Student: The target is an F5/8 type C domain-containing protein from Gammaproteobacteria: MIAFVIATTGQSHAGEVSIEAANFRNTGAEQWSVNTTLKHADTGWDHYADNWRIVDENGKVIGERVLQHPHVDEQPFTRSLSVNIPTSITTVFIEAHDKKHGWTSRRLKVDLNMAKDGRLTVRP

The starting design is a nanobody: QLQLVESGGGLVQAGGSMRLSCAASGSFSLADSGWHRQAPGKQRELVAAIFGGETQYDDSVKGRFTISRDNTKNTVYLQMNSLKVEDTAVYYCARDDYSPYYGDYWGQGTQVTVSS

Computed backbone of the complex, before any changes:
């Protein structure tokens, strides 16, 4: 008997980082400024959101934003990353990380073709 | 433009000591800052931080490394004692920007090489 664990939408993953929004702004050629808004019940240095990254469809890391300290009282919070995204890549994903649960099980899919005037805001 | 400049790296024998310095250009405060390192083929990892007036250390360096700050010089230091070959890495000073529209400020890094 093969048991399948199906992750369904709408289920809360206790303790995981929530990716609330991302704002992509083209700053030139293949350069983007990305503001990612996260929510996480940071409790201190032993458990906090410590990273988020942008990956392509194959999981290759395009950019990584290290979060330098816990945000116990600043929730939700937004931090930025400047990245180079080749024009051949039109779909990317945002993933977030915390010290206890690792990388989030859900990713925020971003279709860069949806940008208008070099700007795109994505929500889950 | 803000720049962070690390200095003090180089070659040192295992068991030795080395002090790294990080200075910020302009008027930017280093009150909340930290040291990270990246060994070849590994992810950048936090080594030590000052945040909210408190210090924090990675378990691998506790008791050997000390982060400190001189506010009169706007400079952050990392005193590294009892160095091991495993401490070999490029060391980066970083300052978090509280503005949501800027990224972290990182220096170019300083190489620390610990030989046996």

How does it sit on the target?

Tutor: It has no pose that the model trusts. All structures here are computed, so read every effect on binding as a prediction, not a measurement. Numbering runs sequentially along each chain, without an antibody scheme.

Student: What does Y98R, in the binder's CDR3, do?

Tutor: Computed binding stays about level, so the starting design is kept. With either an aromatic ring or a positive charge here, the binder's placement is too uncertain to read contacts from.

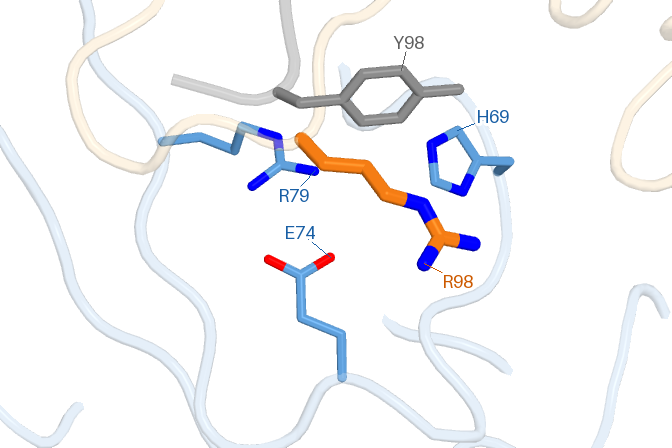
Y98R is shown with the old side chain gray, the new one orange, and target residues H69, E74 and R79 blue. Each close-up shows one of several predicted models, with close polar atoms joined by dashes; the text follows the consensus of the predictions, so the two can differ.

Student: And D97S, next door?

Tutor: This mutant is more likely to bind, by the model, and becomes the best design so far. It adopts a credible pose, yet S97 makes no consistent contact with the target. Removing a negative charge may help the loop settle, but direct contacts don't explain the gain.

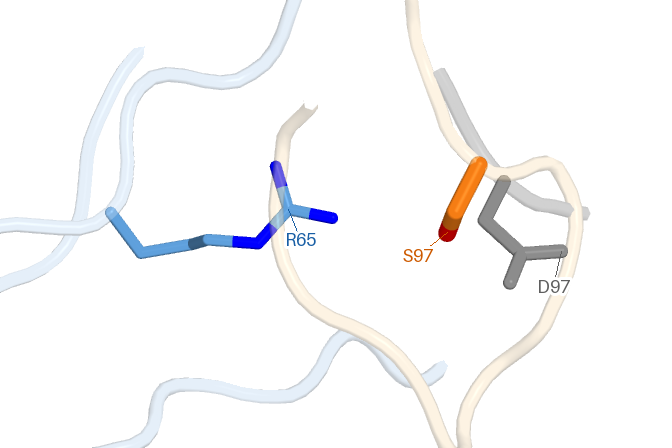
D97S is shown with target residue R65.

Student: Building on that, what about Q56L/D104Q?

Tutor: Computed binding goes down sharply. Before, Q56 in CDR2 rests against target W45, while D104 in CDR3 touches target R65 and Q68 and forms a salt bridge with the arginine. The mutant has no reliable pose. Losing that charge pair is a plausible cause, but the leucine could also contribute.

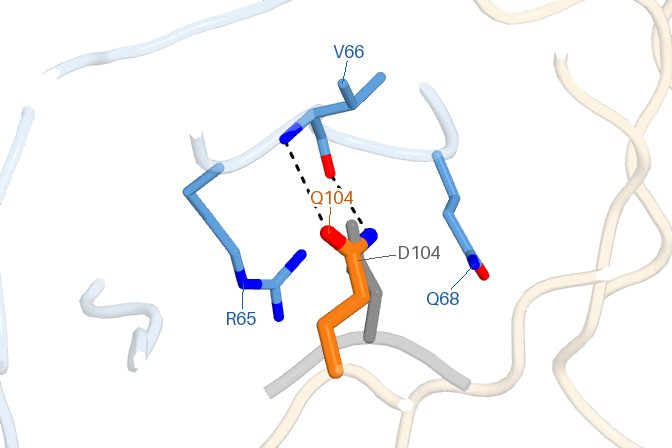
D104Q is shown with target residues R65, V66 and Q68.

Student: How does G103T, in CDR3, fare?

Tutor: The calculation has no real preference, so glycine stays. Its backbone hydrogen-bonds to target S80, whereas threonine lies against target L81. One interaction may simply be offsetting the loss of the other.

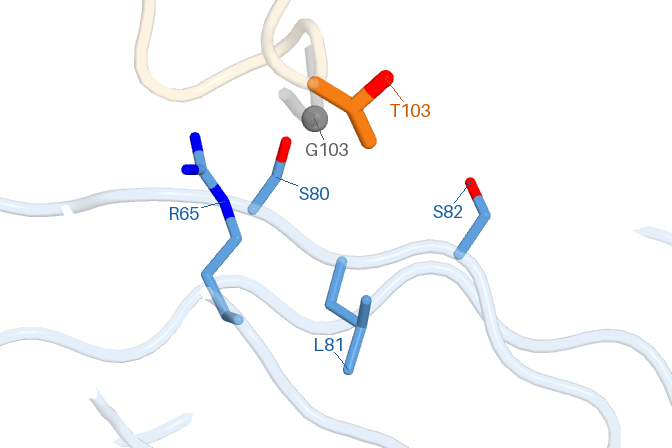
G103T is shown with target residues R65, S80, L81 and S82.

Student: What happens with Q56Y/D96L?

Tutor: It is strongly disfavored by the calculation. In the best design so far, binder Q56 meets target W45, and D96 in CDR3 touches target Q68, hydrogen-bonds to H69 and forms a salt bridge with R79. The mutant cannot be placed with confidence. Leucine's side chain can make neither polar bond, which may explain this, though the tyrosine's effect isn't separated out.

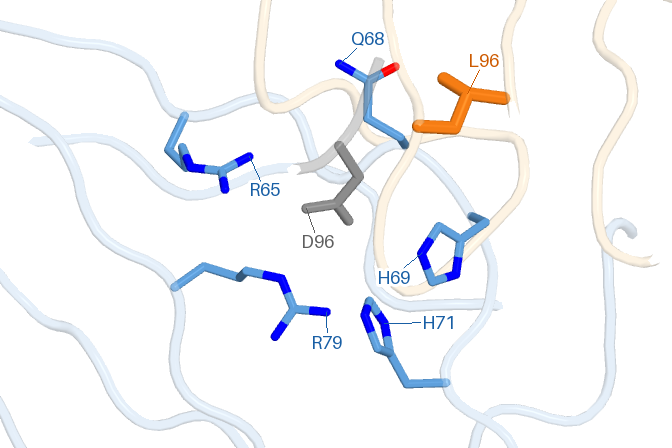
D96L is laid onto the earlier design's pose, with target residues R65, Q68, H69, H71 and R79.

Student: And F51D, in CDR2?

Tutor: By the model, it is far less likely to bind. The phenylalanine nestles against the rings of target W45 and H69, and with aspartate no dependable pose emerges. A short, charged group is probably a poor substitute for that broad nonpolar surface.

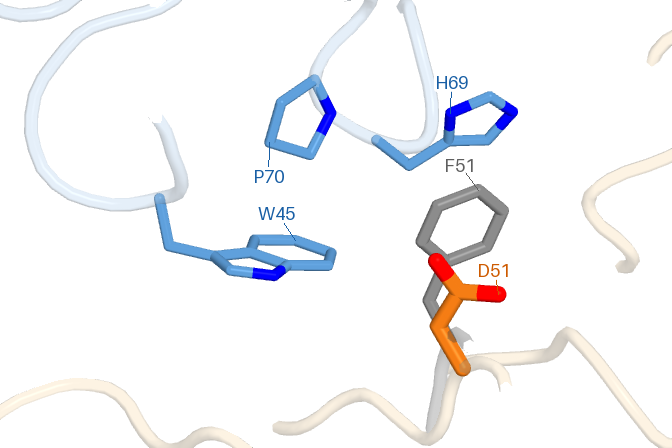
F51D is laid onto the earlier design's pose, with target residues W45, H69 and P70.

Student: What about F51V?

Tutor: Computed binding again falls steeply, and the pose becomes uncertain. Valine is hydrophobic but short and branched, so it presumably cannot span target W45 and H69 as phenylalanine does.

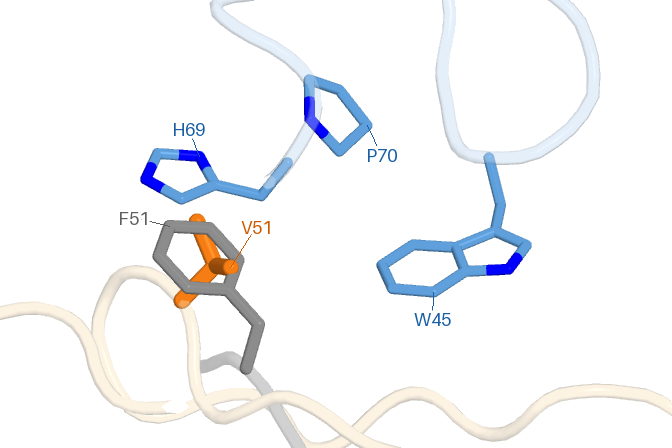
F51V is shown with target residues W45, H69 and P70.

Student: What does Q56H do?

Tutor: The calculation favors it, and it joins D97S in the best design so far. Both glutamine and histidine lie against target W45. The partner is unchanged, but histidine's flat ring may fit the tryptophan better than a flexible amide does.

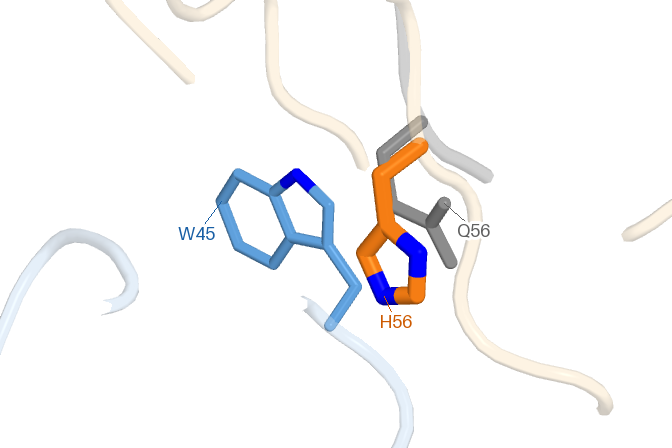
Q56H is shown with target residue W45.

Student: On that background, how does F51T do?

Tutor: It is much less likely to bind, by the model. Threonine still reaches target H69 but loses W45. Other contacts shift too: binder D32 takes over the hydrogen bond to H69 from binder D96, which gains a salt bridge to target R65, and binder P100 leaves target T78. The new polar bonds apparently don't make up for the missing ring.

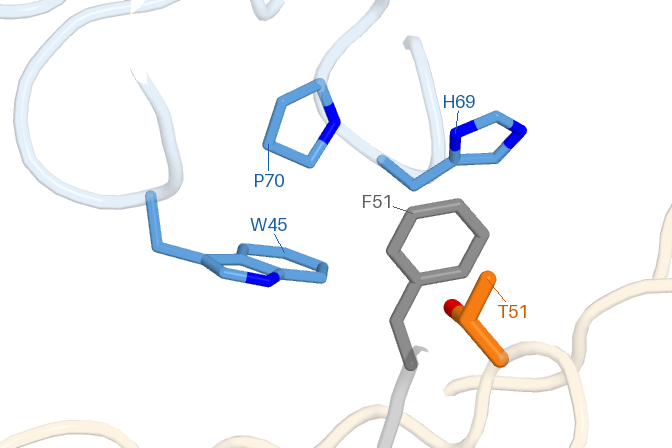
F51T is shown with target residues W45, H69 and P70.

Student: And Y98A, back in CDR3?

Tutor: Computed binding goes down. The tyrosine only grazes target H69 and R79, and alanine has no lasting contact. Binder D96 also loses its packing against H69, while binder Y101 replaces P100 against target T78. The tyrosine may therefore help shape the loop despite its light contact.

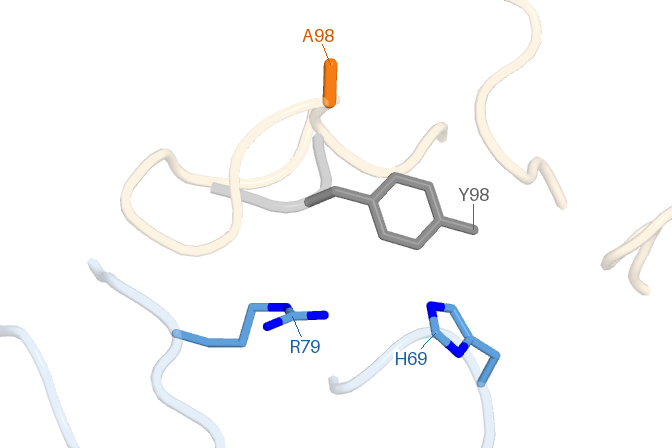
Y98A is shown with target residues H69 and R79.

Student: What comes of Y102P/G103E, further along that loop?

Tutor: Computed binding goes up, making this the best design so far. Previously, the backbone of binder Y102 hydrogen-bonds to target S80, and G103 just brushes target R65 and S80. Now P102 rests on target R79, and its backbone hydrogen-bonds to R65 and to the backbone of S80. E103 lies against S80 and hydrogen-bonds to both the side chain and backbone of target S82.

Elsewhere, binder D96 adds a salt bridge to R65, D104 packs against that arginine, and Y101 meets target T78. In exchange, F51 leaves target W45 and D96 leaves target H69. Proline may stiffen the loop along the target's strand while glutamate reaches its polar groups, but neither mutation can be credited alone.

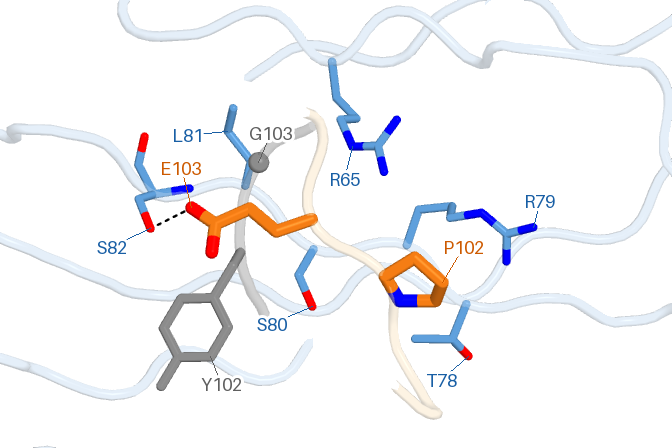
Y102P/G103E is shown with the old binder laid onto the new pose, beside target residues R65, T78, R79, S80, L81 and S82.

Student: With those carried forward, what about A49V/F51S in CDR2?

Tutor: The pair is disfavored by the calculation. Valine keeps alanine's contact with target W45, but serine loses phenylalanine's contact with target H69 and finds no stable replacement. That points toward the lost ring, although valine's own effect is unknown.

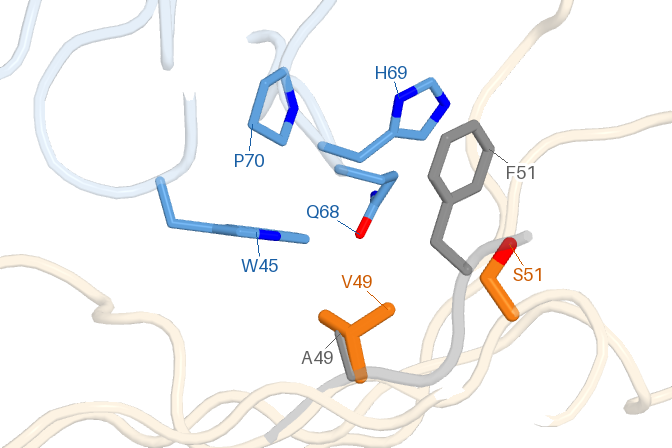
A49V/F51S is shown with target residues W45, Q68, H69 and P70.

Student: How does F51L compare?

Tutor: Computed binding drops a long way, even though leucine touches both target W45 and H69, where phenylalanine now touches only H69. Binder H36 loses its hydrogen bond to target Q68, and Y101 loses its contacts with target T78 and S80. Meanwhile, binder S99 gains a hydrogen bond to target E74, and P102 gains contacts with T78 and S80. Leucine may seat the binder less well, but these exchanges don't clearly account for so large a drop.

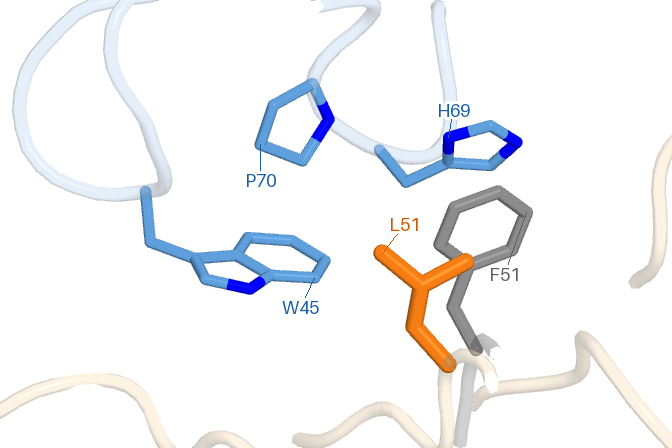
F51L is shown with target residues W45, H69 and P70.

Student: And F51Y?

Tutor: It is about as likely to bind, by the model, so F51 stays. Tyrosine leans on target H69 just as phenylalanine does. Set beside the other substitutions, this suggests that an aromatic ring matters more here than hydrophobicity alone.

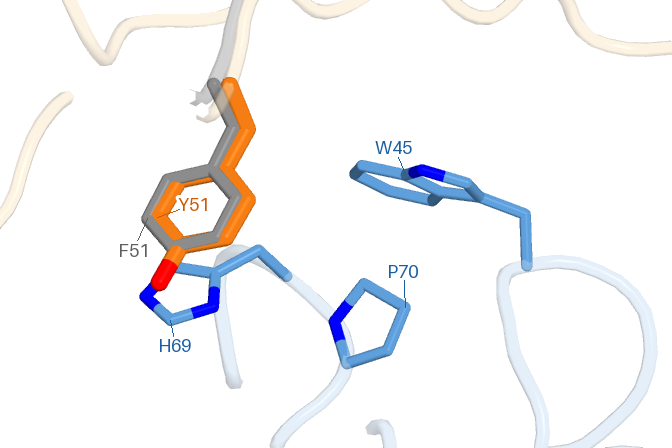
F51Y is shown with target residues W45, H69 and P70.

Student: What does F51S/D96S do?

Tutor: The calculation heavily disfavors it. Beforehand, binder F51 contacts target H69, while D96 touches target Q68 and forms salt bridges with R65 and R79. With two serines, no convincing pose remains. Losing the ring and losing the charge could both contribute.

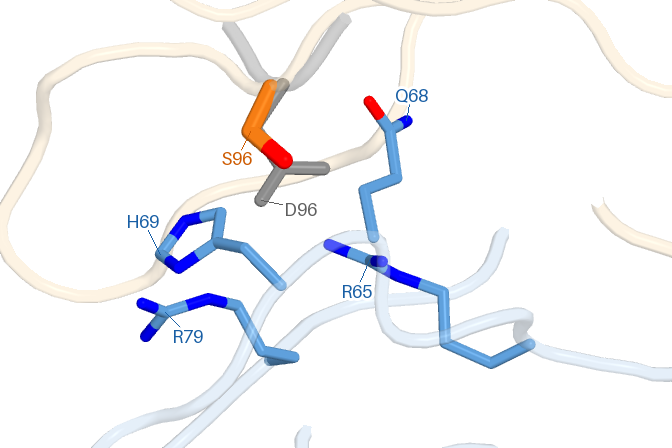
D96S is shown with target residues R65, Q68, H69 and R79.

Student: And A49W?

Tutor: This mutant is less likely to bind, by the model. Tryptophan keeps alanine's contact with target W45 and also reaches Q68, while binder D32 gains a hydrogen bond to target H69. Added contacts don't explain a loss, though the bulky ring may be hard to accommodate.

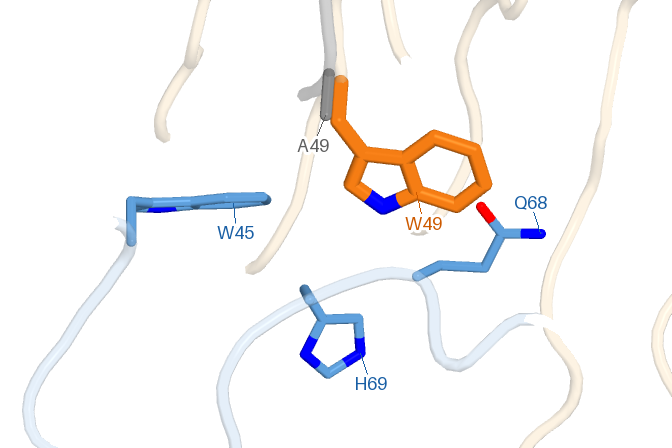
A49W is shown with target residues W45, Q68 and H69.

Student: Which design ranks best overall?

Tutor: The one carrying Q56H/D97S/Y102P/G103E: QLQLVESGGGLVQAGGSMRLSCAASGSFSLADSGWHRQAPGKQRELVAAIFGGETHYDDSVKGRFTISRDNTKNTVYLQMNSLKVEDTAVYYCARDSYSPYPEDYWGQGTQVTVSS

By the model, it is far more likely to bind than the starting design, although confidence in its predicted interface is only moderate.

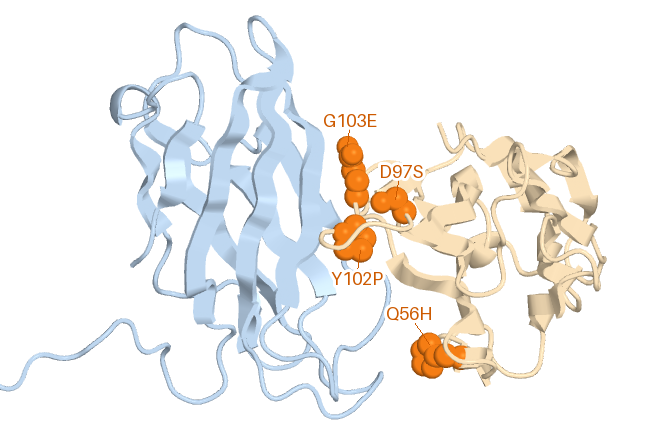
The whole final complex is shown with the target pale blue, the binder pale orange, and side chains that differ from the start as orange spheres.

Student: So what does this target want from a binder?

Tutor: The predictions favor a CDR3 that pairs acidic side chains with the target's arginines: D96 with R65 and R79, and D104 with R65. They also favor a stretch that follows the target strand from T78 to S82, with binder Y101 and P102 offering packing and backbone hydrogen bonds, and E103 bonding to S82. In the same loop, serine is preferred to aspartate at 97, and tyrosine to alanine at 98.

Against the target's loops, they favor an aromatic residue at binder position 51 for H69, and histidine at 56 with a small residue at 49 for W45. The binder's framework contributes too, with L46 against target W45, W106 against V66, and H36 hydrogen-bonded to Q68.

They disfavor the nonaromatic replacements tried at 51 and tryptophan at 49. Removing the charge at 96 or 104 also looks risky, although that evidence comes only from double mutants.